# A helical minibinder against a sulfhydryl oxidase

The target was a sulfhydryl oxidase from Heterotrichida, possibly a single domain of the protein, and the binder was a 65-residue miniprotein.

Target sequence: MDCGEDICEEAHIPKTIYKGGNEIPCPPSKQSIGRFGWGLLHTIAAHYPDDPSDDWKDKHQRFIHAFSRTFPCKSCGYHFHQMIKEKPPKLENREQISVWTCEMHNEINAMLNKPVFPCTLESLDLRWRKGKPPCTATINNL

Starting design: NYFDDDGLSEDDLRREALKILYDLMEYVKKNISEEKAKEAIKMLEKAMDYYYEELGLKDYEELLQ

This is the structural model for those sequences.
Amino acid sequence: MDCGEDICEEAHIPKTIYKGGNEIPCPPSKQSIGRFGWGLLHTIAAHYPDDPSDDWKDKHQRFIHAFSRTFPCKSCGYHFHQMIKEKPPKLENREQISVWTCEMHNEINAMLNKPVFPCTLESLDLRWRKGKPPCTATINNL
Amino acid sequence: NYFDDDGLSEDDLRREALKILYDLMEYVKKNISEEKAKEAIKMLEKAMDYYYEELGLKDYEELLQ
Repeated sequence: MDCGEDICEEAHIPKTIYKGGNEIPCPPSKQSIGRFGWGLLHTIAAHYPDDPSDDWKDKHQRFIHAFSRTFPCKSCGYHFHQMIKEKPPKLENREQISVWTCEMHNEINAMLNKPVFPCTLESLDLRWRKGKPPCTATINNL
Repeated sequence: NYFDDDGLSEDDLRREALKILYDLMEYVKKNISEEKAKEAIKMLEKAMDYYYEELGLKDYEELLQ
């Protein structure tokens, strides 16, 4: 089975429909929109420089602020904006922003009674810096 | 008080997010091998497509106007 994209990883929803040479992307669900938002933040963190310029730090500060007010994150929209006011992004290097993003994600998951994820750089790189997982992969042990 | 009063509309913030996403995508393309960056680029492009749609823009050139 060809999964196509990590952000469509809901086991019961096909990622694409194809025949006749055309792929039609899955319509977004509320769950997939929320996962996309966190996936985007984690992906940005995973590829953040180990030694960023001050300009790059400023761009990420401004992006995270704008994102918190504009991207639909139904599960966490209002709370995420409030959380970043109290706990501003840690932008000094890739490890700091990766751990910070994980901690914010875990705080929202805890409020939603969802499992939390270990916030070590090693664990985060396995999830967000490696290639996509298989379509049927089970993320157990986390 | 729920909303920050920084003088920016939601569309102003969407435009800023989109400009920064473009810069992030260019950074990733320039600094990370295409094979390793493939999924990150897809993620960034999907985020940019969302903001283009919300703003009623067709491409990056319109954004810069």

The starting design lay across a largely helical face of the target. Binder helix 1 ran from target R69 and T70, over F63, to W56, with L13, A17, I20, L21, L24 and Y27 facing the interface. Helix 2 set M43 and A47 against target F36 and L40, and its Y51 hydrogen-bonded to target T70. Binder D4, D6, E16 and D23 formed salt bridges with target K85, R69, R62 and K59, respectively.

Every structure and every effect on binding described here came from computation, not experiment. Each variant was compared with the parent sequence, meaning the best design up to that point.

## 1. D4->Y/I20->Q

D4->Y/I20->Q was a probable impairment, and a large one. In the binder's N-terminal loop, tyrosine gave up the aspartate's contacts with target H81 and K85 and only grazed R69. On helix 1, glutamine still met target K59 and F63 but no longer R62, which also lost its salt bridge to binder E16. Either the lost charge pairs or the polar group beside F63 could have been responsible.

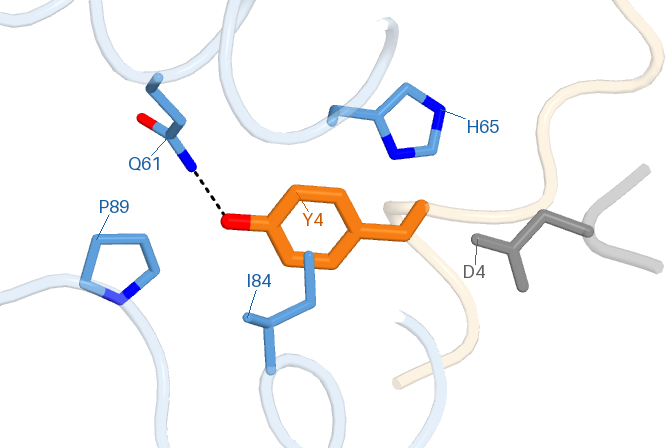
D4->Y near target Q61, H65, I84 and P89, with the old binder laid onto the new pose (old side chain gray, new orange, target residues blue). Each close-up shows one of several predicted models, with close polar atoms joined by dashes; a bond that most other predictions lack is treated as absent in the text.

## 2. K46->D

The K46->D variant's predicted affinity decreased. This helix 2 position still touched target F36, but neighbouring binder A47 lost its contact with that ring. A short carboxylate is plausibly a poorer partner for phenylalanine than the aliphatic stem of lysine.

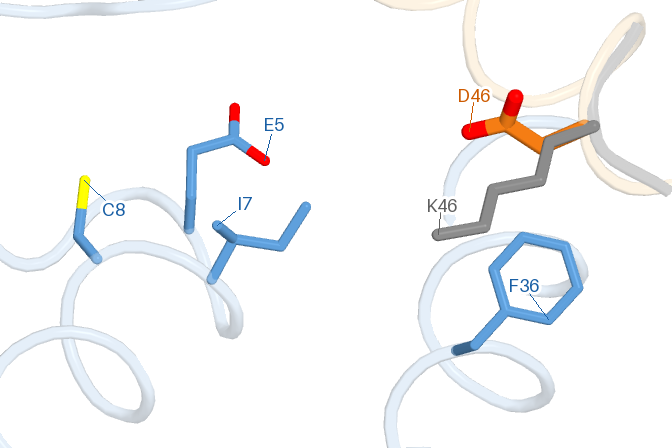
K46->D with target E5, I7, C8 and F36.

## 3. Y51->L

Introduced into helix 2, Y51->L was predicted to impair binding severely. The tyrosine had hydrogen-bonded to target T70, which a leucine side chain cannot do. The variant could not be placed reliably on the target, suggesting that the hydroxyl, the ring or both helped seat the binder.

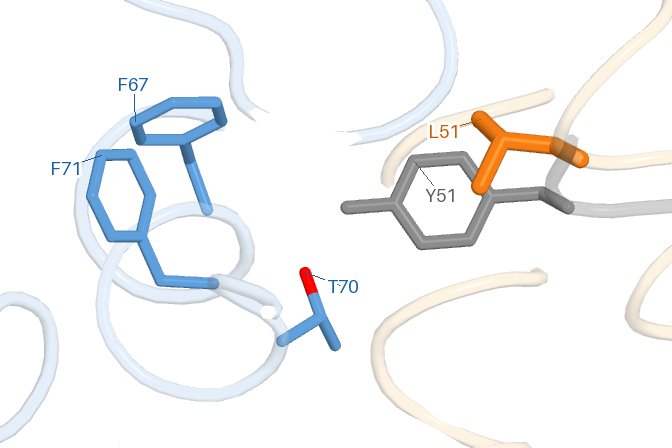
Y51->L with target F67, T70 and F71.

## 4. E16->S

E16->S was a probable impairment. Glutamate had reached from helix 1 to form a salt bridge with target R62, whereas the short, neutral serine hardly met it. Binder F3 picked up a contact with target H65, but this apparently did not make up for the charge pair.

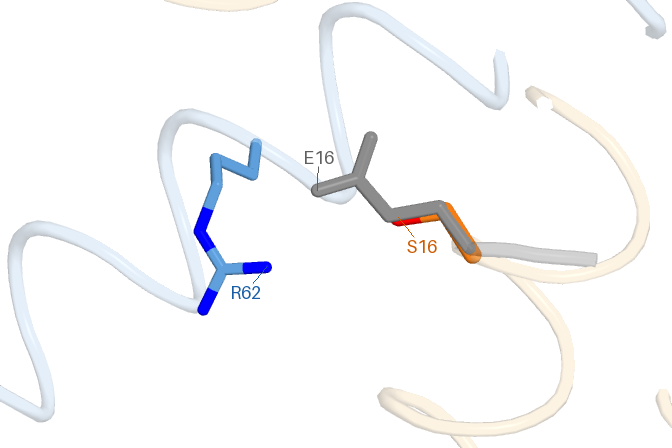
E16->S with target R62.

## 5. L21->Q

Predicted affinity fell sharply with L21->Q. The leucine on helix 1 had rested against target F63, and with glutamine no dependable binding arrangement emerged. Burying an amide against that nonpolar ring was probably costly.

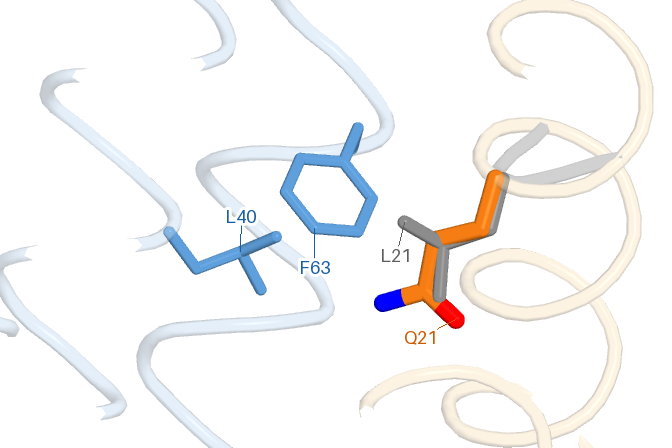
L21->Q near target L40 and F63, with the variant laid onto the earlier design's pose.

## 6. D4->N/A17->G

Together, D4->N/A17->G greatly weakened modelled binding. Asparagine lost the loop's contacts with target H81 and K85 and found no stable replacement. Glycine removed the methyl group that had sat on target F63, and it may also have loosened helix 1. As in variant 1, D4 did not change alone, so its share of the loss was unknown.

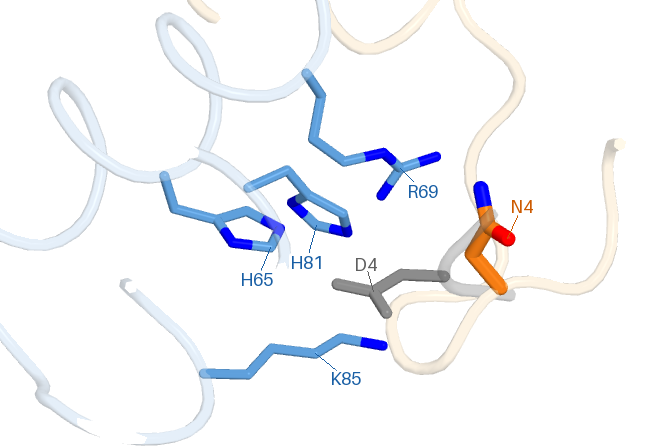
D4->N with target H65, R69, H81 and K85.

## 7. Y2->F/E10->W

Y2->F/E10->W was a probable large impairment. Loop position 2 had no persistent target contact before or after. On helix 1, E10 had only brushed target R69 and T70, while tryptophan lay against R69. Binder L21 gained a contact with target L40, and binder Y50 a hydrogen bond to the target's T70 backbone. These gains did not explain the result, although removing an acid near R69 might have contributed.

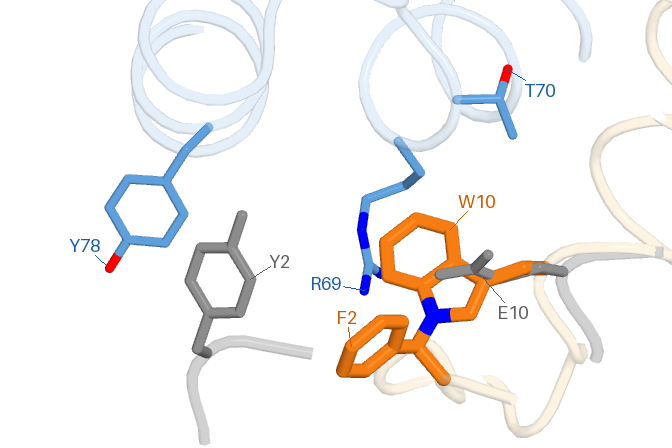
Y2->F/E10->W with target R69, T70 and Y78.

## 8. K46->V

The K46->V variant's predicted affinity was essentially maintained. Valine stayed against target F36, while the binder shifted and its Y50 gained a hydrogen bond to the backbone of target T70. The positive charge therefore seemed dispensable when a nonpolar side chain took its place.

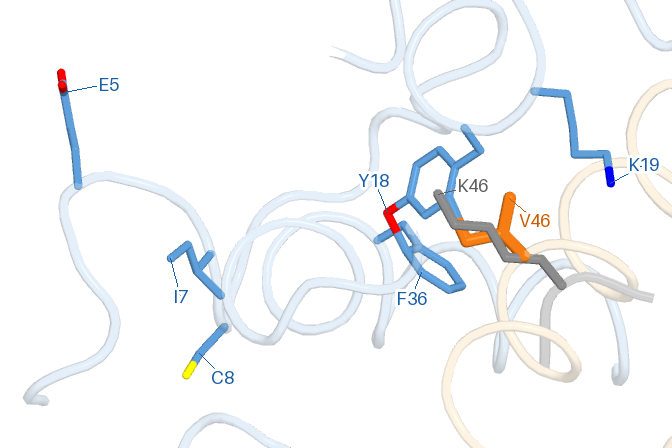
K46->V with target E5, I7, C8, Y18, K19 and F36.

## 9. K46->T

K46->T was predicted to impair binding. Contact with target F36 persisted, but the distant binder D6 lost its hydrogen bond to target H65 and its salt bridge with R69. Threonine resembles valine with a hydroxyl in place of a methyl. Taken with the aspartate result, this suggested that short polar side chains suited the position poorly.

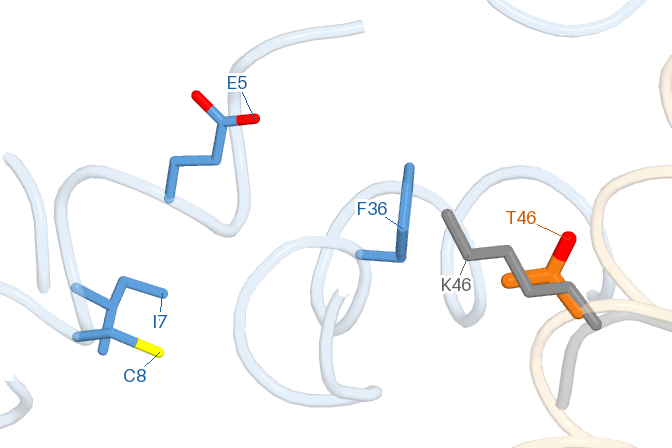
K46->T with target E5, I7, C8 and F36.

## 10. L21->F/L44->H

L21->F/L44->H was a probable impairment, and a severe one. Binder L21 had contacted target F63, and L44 on helix 2 had lightly touched target L40 and I44. The variant had no trustworthy placement on the target. Phenylalanine may have crowded this nonpolar patch, or histidine may have been too polar for it.

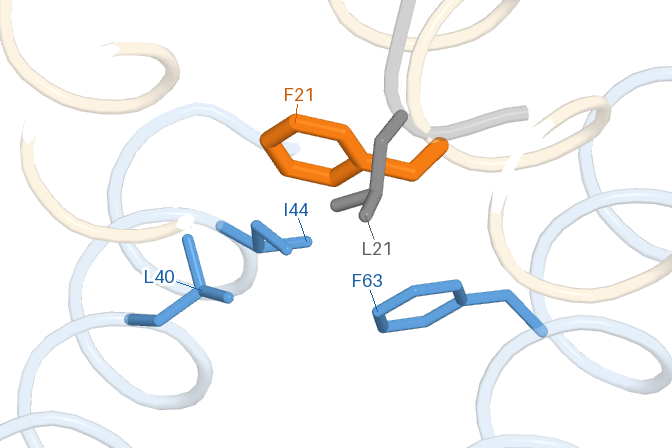
L21->F with target L40, I44 and F63.

## 11. L13->E

Computed affinity dropped steeply with L13->E. The leucine on helix 1 had covered target A66 and R69. Glutamate formed a salt bridge with R69 but left A66, and binder D6 lost its hydrogen bond to target H65. Nonpolar coverage was apparently worth more here than another charge pair.

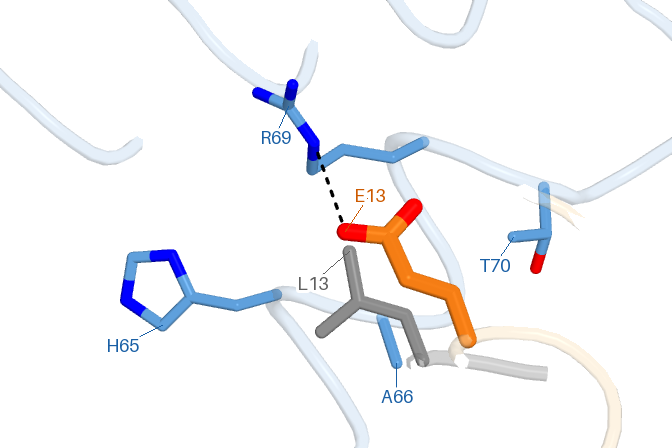
L13->E with target H65, A66, R69 and T70.

## 12. A40->P

Placed in helix 2, A40->P was predicted to improve binding. Alanine had scarcely reached target T43 and H47, whereas the proline ring sat against both. At the binder's N-terminus, Y2 gained contacts with target Q61 and R62, and F3 with H65. Proline usually strains a helix, but here the closer fit seemed to outweigh any such cost. This variant became the parent sequence.

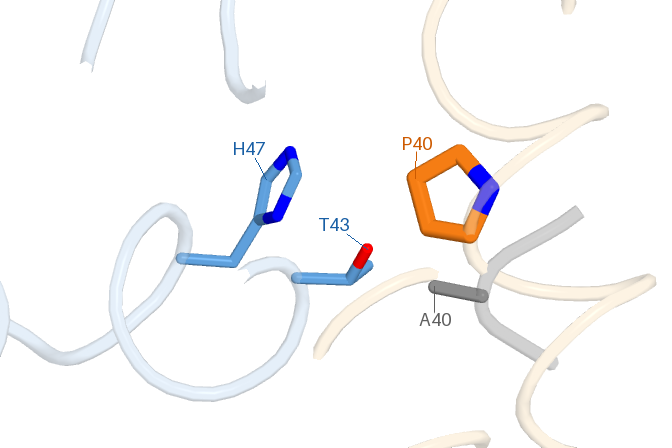
A40->P with target T43 and H47.

## 13. Y51->H

Y51->H was a probable large impairment. In place of the tyrosine's hydrogen bond to target T70, the variant gave no reliable binding arrangement at all. Histidine is aromatic and can hydrogen-bond, but it is shorter. With leucine also faring badly, the site seemed to want the full reach of tyrosine.

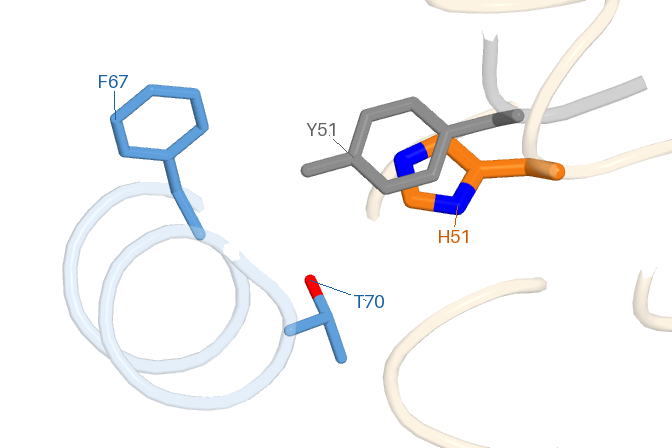
Y51->H with target F67 and T70.

## 14. M43->F/K46->V

The M43->F/K46->V variant's predicted affinity was about the same as that of the parent sequence. On helix 2, phenylalanine met target F36, G39, L40 and T43 as methionine had, and valine stayed on F36. Binder Y2 lost target R62, and binder F3 lost P89. Since K46->V had been neutral in the starting design, position 43 probably accepted the ring without benefit. Neither substitution was kept.

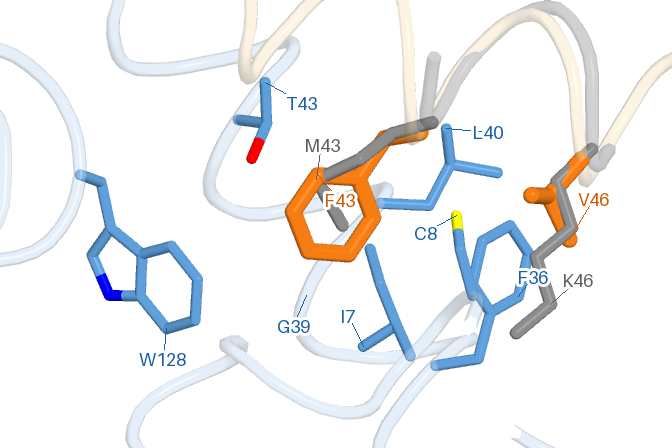
M43->F/K46->V with target I7, C8, F36, G39, L40, T43 and W128.

## 15. F3->M

F3->M had no appreciable effect on predicted binding. The loop phenylalanine had lain against target Q61, H65, I84 and P89, while methionine held no lasting contact. The contacts did not account for so little change, and this part of the loop may have contributed less than it appeared to. F3 was retained.

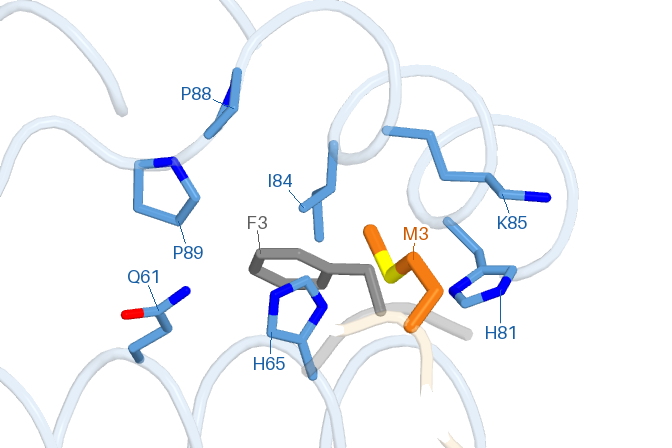
F3->M with target Q61, H65, H81, I84, K85, P88 and P89.

## 16. L24->I/I32->F

L24->I/I32->F was a probable improvement. On helix 1, isoleucine kept the leucine's contacts with target I44, W56 and H60, and adjacent binder D23 came against W56. In the loop between the helices, phenylalanine kept target H47 and also reached R129, an arginine being a good partner for an aromatic face. That added reach was a plausible cause, but neither substitution was tested alone. Both were carried forward.

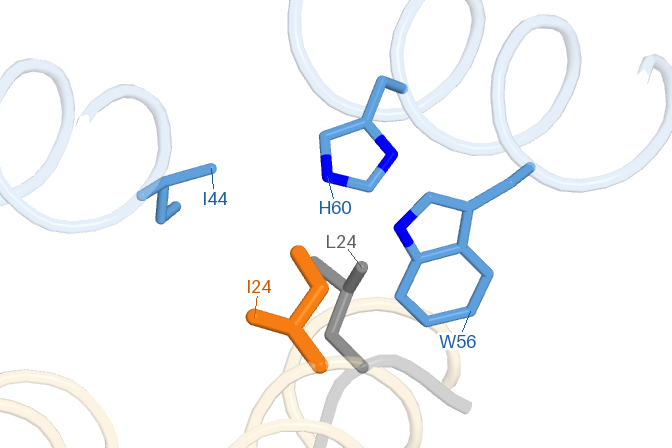
L24->I with target I44, W56 and H60.

## What the target wants from a binder

The best design carried L24->I/I32->F/A40->P. It was predicted to bind far better than the starting design, with a confidently modelled interface.

Final design: NYFDDDGLSEDDLRREALKILYDIMEYVKKNFSEEKAKEPIKMLEKAMDYYYEELGLKDYEELLQ

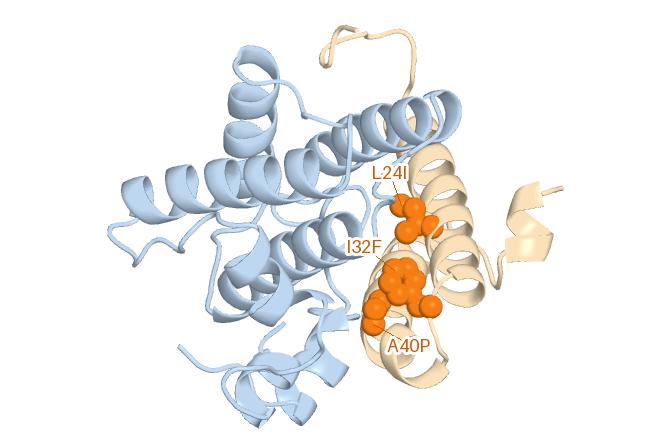
The whole final complex, with the target pale blue, the binder pale orange and the side chains that differ from the start as orange spheres.

The predictions favored a nonpolar centre, with binder L21 on target F63, L13 over target A66 and R69, and the full tyrosine of Y51 reaching target T70. Binder A17, I20, I24 and Y27 completed the strip leading to target W56, though their separate contributions were not established. Against target F36, binder position 43 took methionine or phenylalanine, and position 46 lysine or valine.

At the edges, the predictions favored an acid at binder position 16 for target R62, and possibly at position 4 for target K85. The gains came with closer packing around target H47, from binder P40 and then from F32 together with I24.

The substitutions to avoid, on these predictions, were polar or charged replacements for L13 and L21, shorter side chains at position 51, and short polar ones at positions 16 and 46. A new salt bridge or an extra contact was not by itself a sign of better predicted binding.